# Fitting a minibinder to a peroxiredoxin surface

The binder covers a patch of a Pseudomonadota peroxiredoxin where an exposed strand lies beside a helical proline and phenylalanine, with mostly polar loops around them.

Target sequence: MRLFAVVLATTVAATPLAAQQTIGQPAGNFRLTDVSGKNVSLADYRGRPVVIEWNNPGCPFVQKHYNSGNMQKTQAQARAGGAVWLTVNSSAPGKQGHMTPAEAQAFVASAKATPTNYLLDPKGVVGKGYGAKTTPHLYIVDGTGRLVYQGGIDDKPTSNASDIAGARNHVLAALGEMKAGKPVSVAETRPYGCSVKYAE

Starting minibinder, 80 residues: MRAKIFRFRLKDKKGKTVYAKVIAREDGKVDIYIYVRENGKDRELDYVIMYQPGITAEELIGMLKDLNLTAEEYEEEEVQ

Here is the predicted structure of the unmutated complex.
Amino acid sequence: MRLFAVVLATTVAATPLAAQQTIGQPAGNFRLTDVSGKNVSLADYRGRPVVIEWNNPGCPFVQKHYNSGNMQKTQAQARAGGAVWLTVNSSAPGKQGHMTPAEAQAFVASAKATPTNYLLDPKGVVGKGYGAKTTPHLYIVDGTGRLVYQGGIDDKPTSNASDIAGARNHVLAALGEMKAGKPVSVAETRPYGCSVKYAE
Amino acid sequence: MRAKIFRFRLKDKKGKTVYAKVIAREDGKVDIYIYVRENGKDRELDYVIMYQPGITAEELIGMLKDLNLTAEEYEEEEVQ
């Protein structure tokens, strides 16, 4: 292996202000506008499990799951089981993944994705309030409004789509346990992916 | 804690120079800071978190290429 020395004297470190949602506690409510102009709040979906997915279509880790069909299959299975699926885009204007409502509608259509709503959070208030660190980042709220899962979609935190076939999908596992009346056994995992593109 | 640090000089799709600093920890956490240098000041473009114990420069070059960043030079060192 050839090594070329490039020495960089400076490191840019942003200390994220991590807001924390607590497993077993009420999930923070929010109201966002979906891509059709409809106002949606988390509280509107009481009585049903709600999966919340942080999304940036420009991120290779998001592309891993959408280009393979894994995210769409996960969405469809969750919804078939009675869950709501909220996809949230917190990319600020001018940043990777920022979309107008029309662009987001086109993404959903071209991906053949089936979220209940695609929600826009360009100021990042909801994303920061949830402590969303990466795309993808997943949360599950039960029918009583309590947080029961937060973390990555699966246990293969790589950018390689070939890892999906052997992966344990944390979202589907948690939803299956909830449907069986069981506690979620893996309630928190480390998220992985690209940083959420919040405004500075 | 022990870590490998990789430093990349890269080109984006438009031929502009971009840099990456990667901290690969022995517990498998990999932090990737992507930035440009403008007027002697670094400006962050992206930050990536992944987990891959023993990640190699070759694997990182592949991941950076998925971000449309082509590696031209890199160095690596172990710290602590």
């Amino acid at each position: 292996m050839r090594l070329f020395a490039v020495v960089l004297a400076t490191t840019v470190a942003a200390t994220p202000l991590a807001a924390q949602q607590t497993i077993g506690q009420p999930a923070g409510n929010f109201r966002l506008t979906d891509v059709s102009g409809k106002n949606v709040s988390l509280a509107d979906y009481r009585g049903r499990p709600v999966v919340i997915e942080w999304n940036n279509p420009g991120c290779p880790f998001v592309q891993k799951h959408y280009n393979s069909g894994n995210m769409q299959k996960t969405q469809a299975q969750a919804r078939a089981g009675g869950a709501v699926w909220l996809t949230v885009n917190s990319s600020a204007p001018g940043k990777q993944g920022h979309m107008t409502p029309a662009e987001a509608q086109a993404f959903v259509a071209s991906a053949k994705a089936t979220p209940t709503n695609y929600l826009l959070d360009p100021k990042g208030v909801v994303g920061k309030g949830y402590g969303a660190k990466t795309t993808p980042h997943l949360y599950i709220v039960d029918g009583t409004g309590r947080l029961v899962y937060q973390g990555g979609i699966d246990d293969k935190p790589t950018s390689n789509a070939s890892d999906i076939a052997g992966a344990r999908n944390h979202v589907l596992a948690a939803l299956g346990e909830m449907k069986a009346g069981k506690p979620v056994s893996v309630a928190e995992t480390r998220p992985y992916g690209c940083s959420v593109k919040y405004a500075e | 804690m022990r870590a490998k640090i990789f430093r990349f000089r890269l080109k984006d799709k438009k031929g502009k120079t971009v840099y990456a600093k990667v901290i690969a920890r022995e517990d498998g956490k990999v932090d990737i800071y992507i930035y440009v240098r403008e007027n002697g000041k670094d400006r962050e473009l992206d930050y990536v978190i992944m987990y891959q114990p023993g990640i190699t420069a070759e694997e990182l070059i592949g991941m950076l290429k998925d971000l449309n960043l082509t590696a031209e030079e890199y160095e690596e060192e172990e710290v602590q």

At the start, the binder's fourth strand forms backbone hydrogen bonds from Tyr47, Ile49 and Tyr51 to the target's Ser195, Gly193 and Pro157, respectively. On the same strand, Val48 and Met50 rest against target Phe61, and Asp46 forms a salt bridge with target Lys197. The binder's first helix sets Asp66 and Leu67 against target Pro60.

All structures and binding outcomes here are computer predictions rather than measurements. Each design makes one substitution in the current lead, the best sequence up to that point.

## 1. Asp66Lys

Problem: Is Asp66Lys, in the binder's first helix, bad news for binding?

Solution: No, predicted binding rises sharply, and this design becomes the current lead. Aspartate only rests against target Pro60. Lysine keeps that contact and, as the pose shifts, hydrogen-bonds to target Ser159, including its backbone, and Asn160. Its long, flexible chain probably carries a donor group to a loop that aspartate cannot engage.

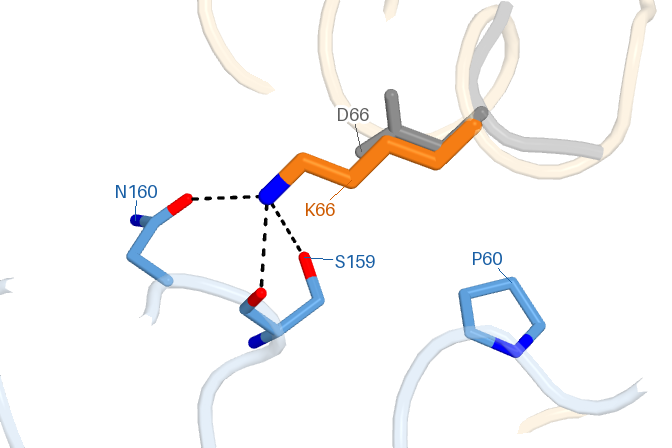
Asp66Lys, with the old side chain in gray, the new one in orange, and target Pro60, Ser159 and Asn160 in blue. Dashes in these pictures mark polar contacts in a single prediction; the discussion ignores those that don't recur across predictions.

## 2. Met63Val

Problem: Does Met63Val, in the same helix, compromise recognition of the target?

Solution: No, predicted recognition improves, and Val63 joins Lys66 in the current lead. Methionine lies against target Phe61, whereas the shorter valine only grazes target Ser159. The contacts do not explain the gain.

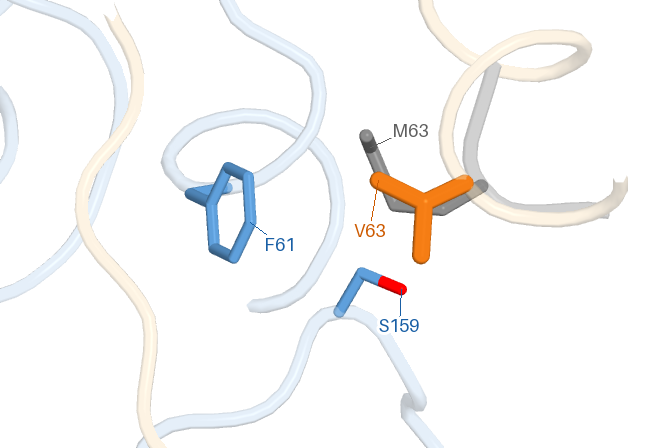
Met63Val beside target Phe61 and Ser159.

## 3. Lys66Trp

Problem: How does Lys66Trp affect the thermodynamic favourability of binding?

Solution: It is predicted to go down, so lysine stays. Tryptophan spreads across target Pro60, Phe61, Lys64 and Ser159, but the hydrogen bonds to Ser159 and Asn160 disappear, and binder Val48 loses contact with target Cys194. Broader packing apparently cannot make up for these losses.

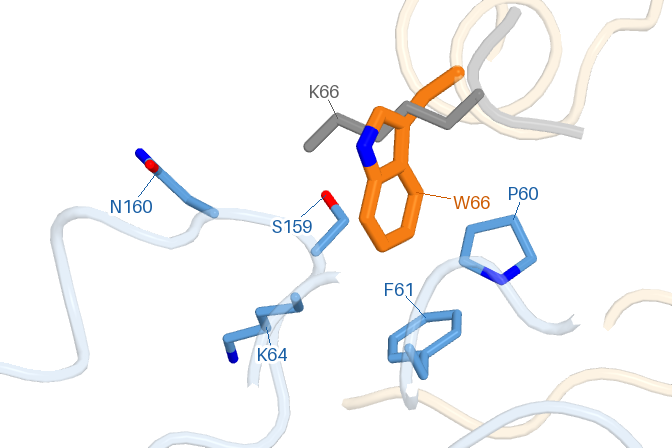
Lys66Trp with target Pro60, Phe61, Lys64, Ser159 and Asn160.

## 4. Val48Phe

Problem: How does Val48Phe, on the fourth strand, alter the way the binder recognises the target?

Solution: Modelled recognition worsens greatly. Like valine, phenylalanine touches target Phe61 and Cys194, but the binder shifts. Its Asp46 loses a hydrogen bond to target Ser195, and its Lys66 loses both the contact with target Pro60 and the bond to the Ser159 backbone. The ring probably needs more room than this site offers.

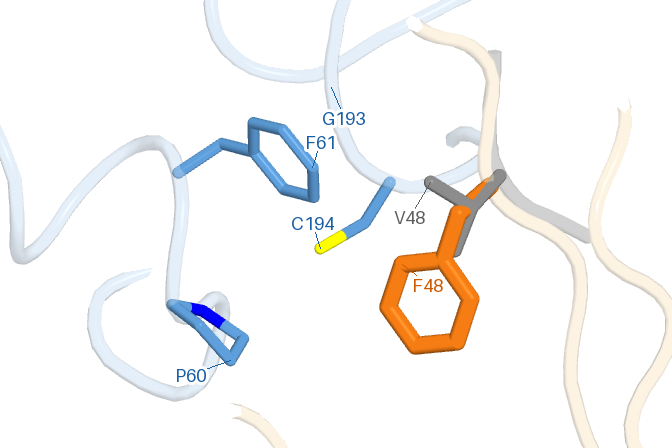
Val48Phe among target Pro60, Phe61, Gly193 and Cys194.

## 5. Ile49Met

Problem: Is Ile49Met, one step along the strand, bad news for binding?

Solution: Yes, predicted binding suffers. The backbone hydrogen bond with target Gly193 survives, but the packing against target Thr134 is lost. Isoleucine branches close to the backbone, which suits a strand and may hold it against the threonine better than flexible methionine can manage.

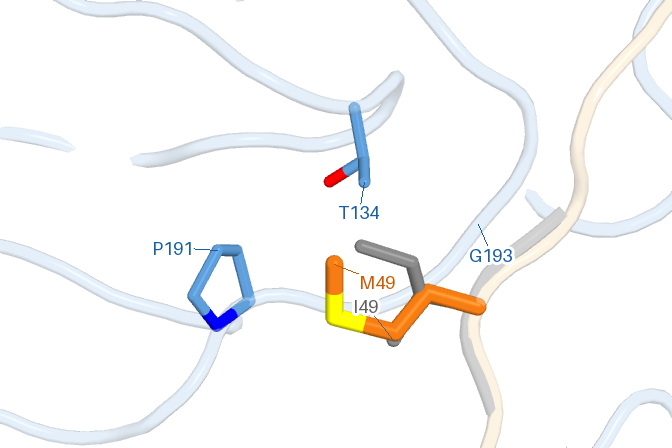
Ile49Met near target Thr134, Pro191 and Gly193.

## 6. Lys66Arg

Problem: Does Lys66Arg compromise recognition of the target?

Solution: Yes, the prediction is far worse. Arginine still meets target Pro60 and hydrogen-bonds to Ser159, but the pose shifts and the bonds to the Ser159 backbone and Asn160 are gone. Positive charge alone seems insufficient: lysine's compact amino group may fit this loop better than a broad, flat guanidinium.

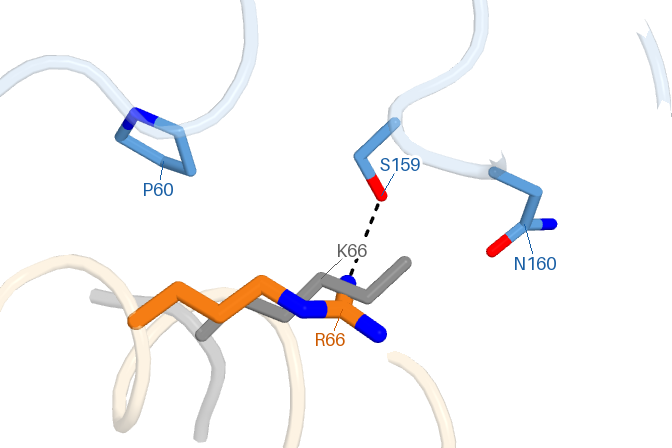
Lys66Arg alongside target Pro60, Ser159 and Asn160.

## 7. Gln52Ser

Problem: How is the favourability of binding affected by Gln52Ser, in the loop after the binder's fourth strand?

Solution: The computed favourability falls steeply. Glutamine only brushes target Thr158, and the shorter serine makes no consistent contact with the target. So faint a contact does not account for so large a loss.

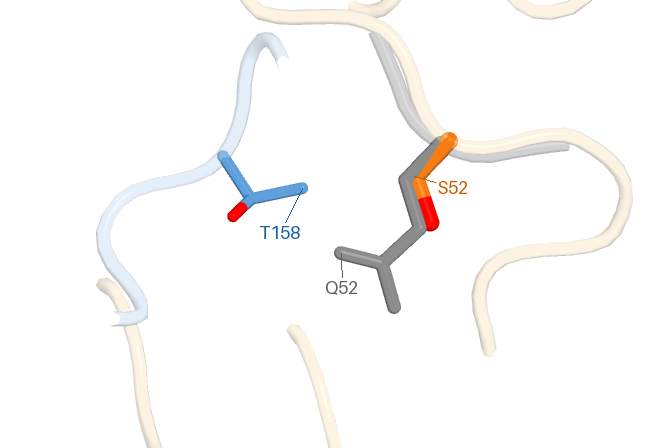
Gln52Ser with target Thr158.

## 8. Val48His

Problem: How does Val48His change recognition of the target?

Solution: Predicted recognition becomes much poorer. The binder adopts a different pose, in which histidine just skims target Gln96 and valine's contacts with target Phe61 and Cys194 are lost. Taken with the phenylalanine design, this suggests that the site suits a compact, nonpolar side chain.

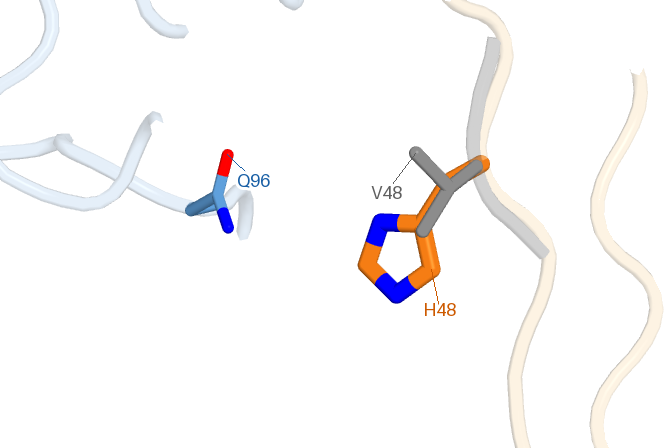
Val48His near target Gln96, with the old binder laid onto the new pose.

## 9. Leu67Pro

Problem: Does Leu67Pro, in the binder's first helix, spell trouble for binding?

Solution: Yes, binding is expected to suffer badly. Proline touches target Pro60 as leucine does, while binder Asp46 loses its hydrogen bond to target Ser195. These contacts explain little by themselves. Proline lacks a backbone amide hydrogen and has a short reach, so it may disturb the helix while covering less of the target.

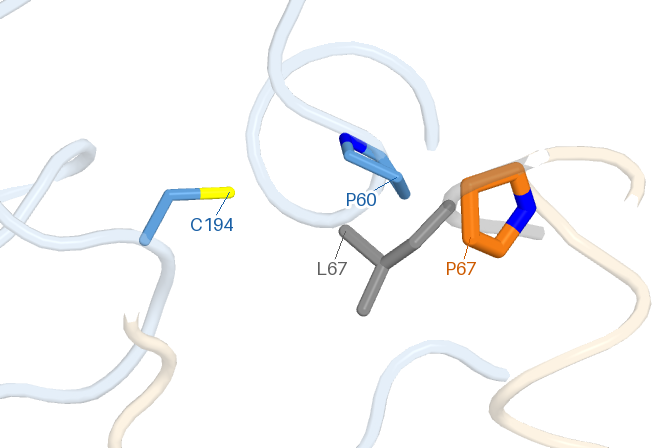
Leu67Pro beside target Pro60 and Cys194.

## 10. Tyr51Met

Problem: Does Tyr51Met, on the binder's fourth strand, compromise recognition?

Solution: Yes, modelled recognition declines. Methionine keeps the backbone hydrogen bond and packing with target Pro157, but loses tyrosine's contacts with target Arg190 and Tyr192. As the pose shifts, binder Asp31 gains a salt bridge to target Arg190, binder Tyr47 bonds to the backbone of target Lys133, and binder Ile49 meets target Tyr192, while binder Val48 leaves target Cys194. The new contacts apparently cannot replace an aromatic ring spanning these loops.

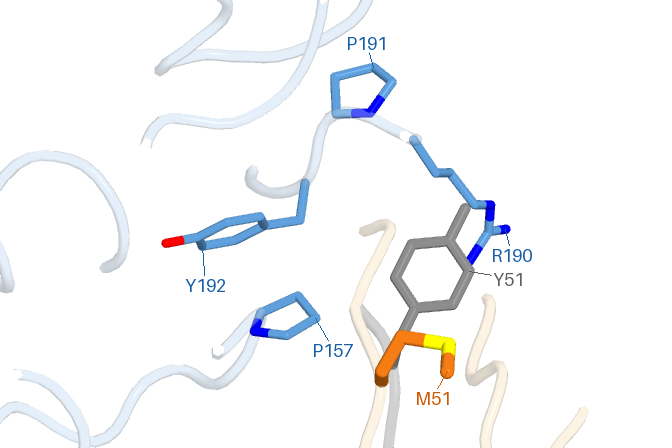
Tyr51Met among target Pro157, Arg190, Pro191 and Tyr192.

## 11. Ile49Asn

Problem: What does Ile49Asn do to the thermodynamic favourability of binding?

Solution: It drops a long way in the prediction. Asparagine retains the backbone bond with target Gly193 and adds a hydrogen bond to the backbone of target Pro191, but gives up the packing on Thr134. The new bond probably fails to repay both the lost packing and the cost of stripping water from a polar amide.

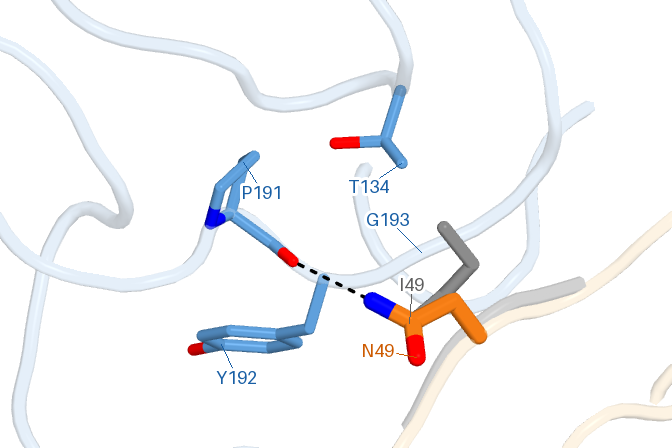
Ile49Asn with target Thr134, Pro191, Tyr192 and Gly193.

## 12. Lys66Ile

Problem: How does Lys66Ile alter the binder's recognition of the target?

Solution: Predicted recognition is far worse. No reliable bound arrangement emerges, so isoleucine's contacts are uncertain. Its side chain cannot make lysine's hydrogen bonds to target Ser159 and Asn160, which is a plausible cause.

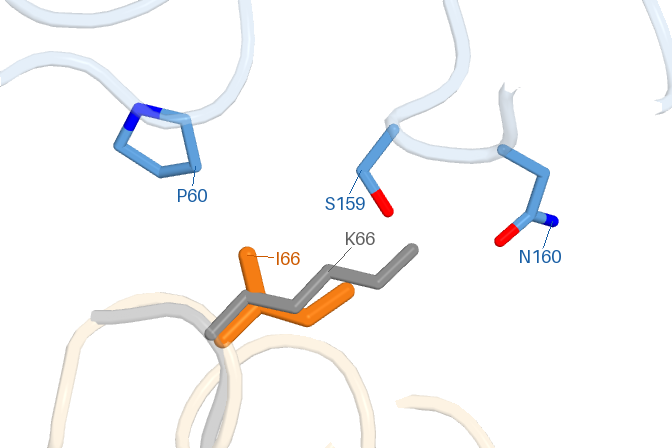
Lys66Ile laid onto the earlier design's pose, with target Pro60, Ser159 and Asn160.

## 13. Lys66Glu

Problem: Is Lys66Glu bad news for binding?

Solution: Yes, computed binding weakens severely. Glutamate remains against target Pro60 but makes none of lysine's hydrogen bonds to Ser159 and Asn160. As with the starting aspartate, the likely difficulty is that a carboxylate cannot donate hydrogen bonds to the loop's oxygen atoms.

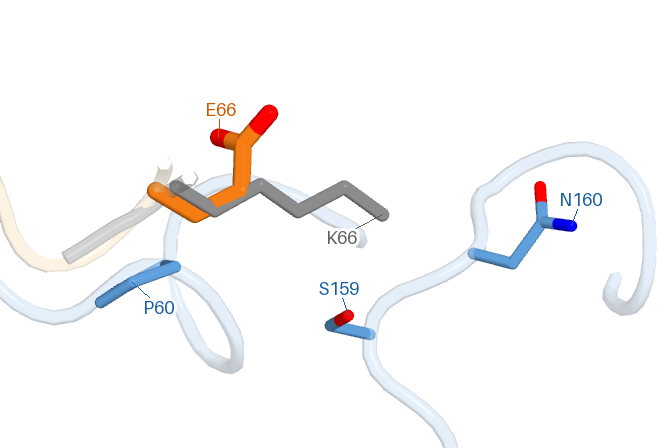
Lys66Glu near target Pro60, Ser159 and Asn160.

## 14. Lys66Tyr

Problem: Is recognition of the target compromised by Lys66Tyr?

Solution: Yes, it is predicted to be heavily compromised. Tyrosine lies against target Pro60 and Ser159 and hydrogen-bonds to the Pro60 backbone, but lysine's bonds to Ser159 and Asn160 vanish. A hydrogen bond to a different partner seems a poor replacement.

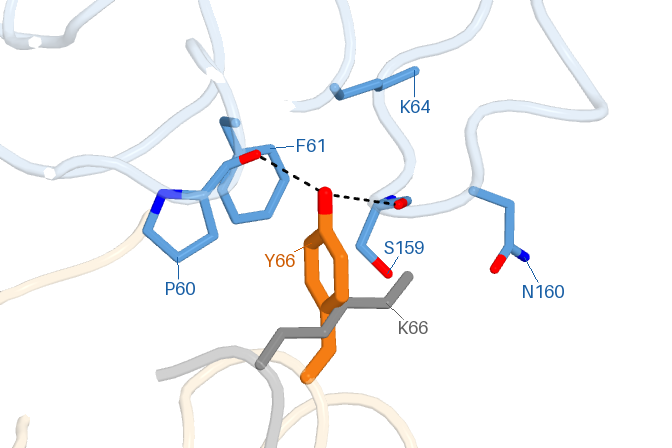
Lys66Tyr with target Pro60, Phe61, Lys64, Ser159 and Asn160.

## 15. Ile49Ala

Problem: How is the favourability of binding affected by Ile49Ala?

Solution: The modelled favourability goes down. Alanine preserves the backbone bond with target Gly193 but no longer reaches target Thr134. Methionine and asparagine lose that contact too, and the greater penalty for asparagine suggests that polarity carries an extra cost here.

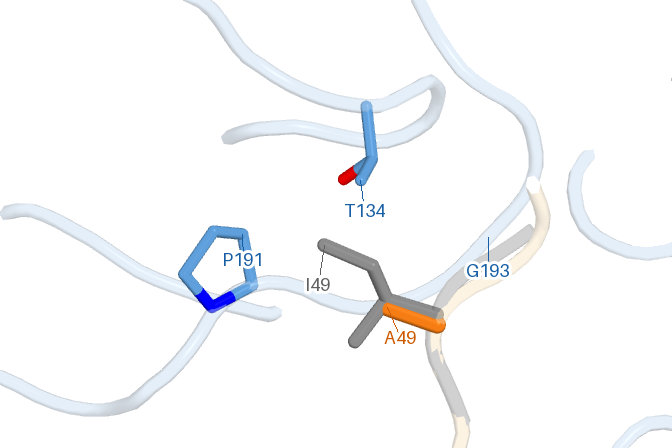
Ile49Ala beside target Thr134, Pro191 and Gly193.

## 16. Lys66Ser

Problem: How does Lys66Ser change the way the binder recognises the target?

Solution: Predicted recognition deteriorates sharply. Serine makes only glancing contact with target Pro60 and no bonds to Ser159 or Asn160, while binder Val48 parts from target Cys194. Serine can donate a hydrogen bond, but it is probably too short to reach the loop.

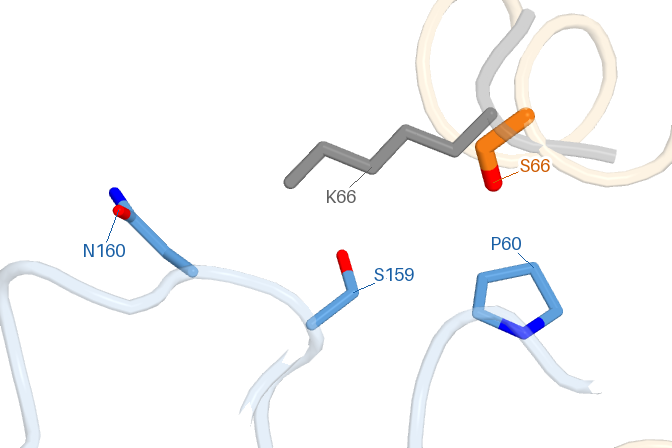
Lys66Ser alongside target Pro60, Ser159 and Asn160.

## 17. Leu67Phe

Problem: Is Leu67Phe bad news for binding?

Solution: No, predicted binding rises greatly, and this design becomes the current lead. Leucine meets only target Pro60, whereas phenylalanine also reaches Phe61 and Cys194. Binder Lys66 gains packing against target Ser159, although binder Asp46 loses its hydrogen bond to target Ser195 and binder Val48 its contact with Cys194. The ring probably fills the nonpolar space between the target's helix and strand well enough to outweigh those losses.

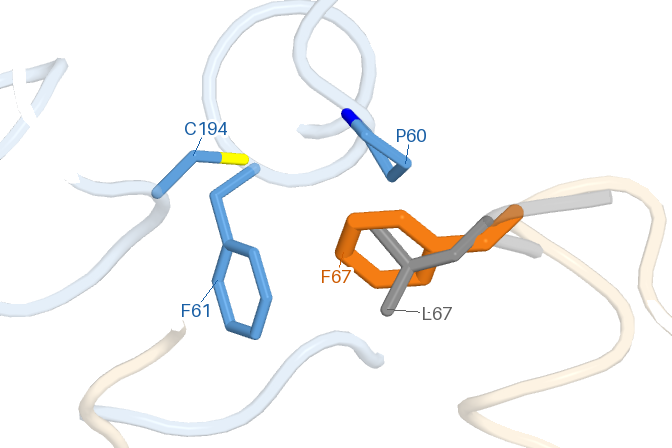
Leu67Phe with target Pro60, Phe61 and Cys194.

## What this target wants from a binder

The best design overall carries Met63Val, Asp66Lys and Leu67Phe. It is predicted to bind far better than the start, and its interface is modelled with confidence.

Final sequence: MRAKIFRFRLKDKKGKTVYAKVIAREDGKVDIYIYVRENGKDRELDYVIMYQPGITAEELIGVLKKFNLTAEEYEEEEVQ

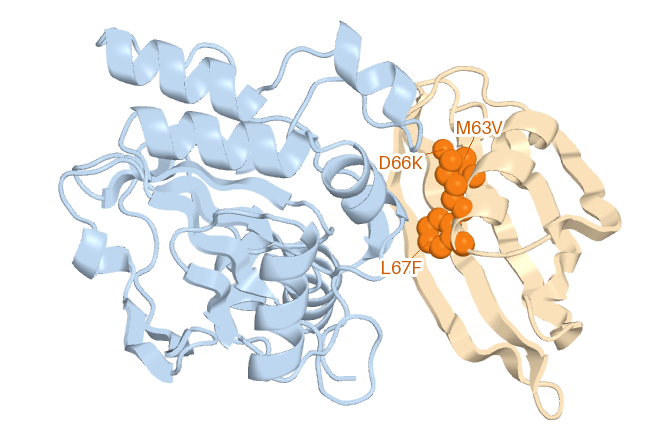
The whole final complex, with the target in pale blue, the binder in pale orange, and the side chains that differ from the start as orange spheres.

The predictions favour a binder strand whose backbone pairs with target Ser195, Gly193 and Pro157 through positions 47, 49 and 51. Along it, they prefer a compact valine at 48 against target Phe61, a branched, nonpolar isoleucine at 49 against target Thr134, and an aromatic tyrosine at 51 across target Pro157, Arg190 and Tyr192. Binder Met50 also covers target Phe61, and binder Asp46 pairs with target Lys197, though neither is varied here.

On the binder's helix, the predictions favour lysine at 66, a long donor that reaches target Ser159 and Asn160, and phenylalanine at 67, a ring that covers target Pro60, Phe61 and Cys194. They also prefer valine to methionine at 63 and glutamine to serine at loop position 52, for reasons the contacts leave open.

The substitutions they disfavour are bulky rings at 48, a small, unbranched or especially a polar side chain at 49, methionine at 51, proline at 67, and every tested replacement for lysine at 66, even the similarly charged arginine.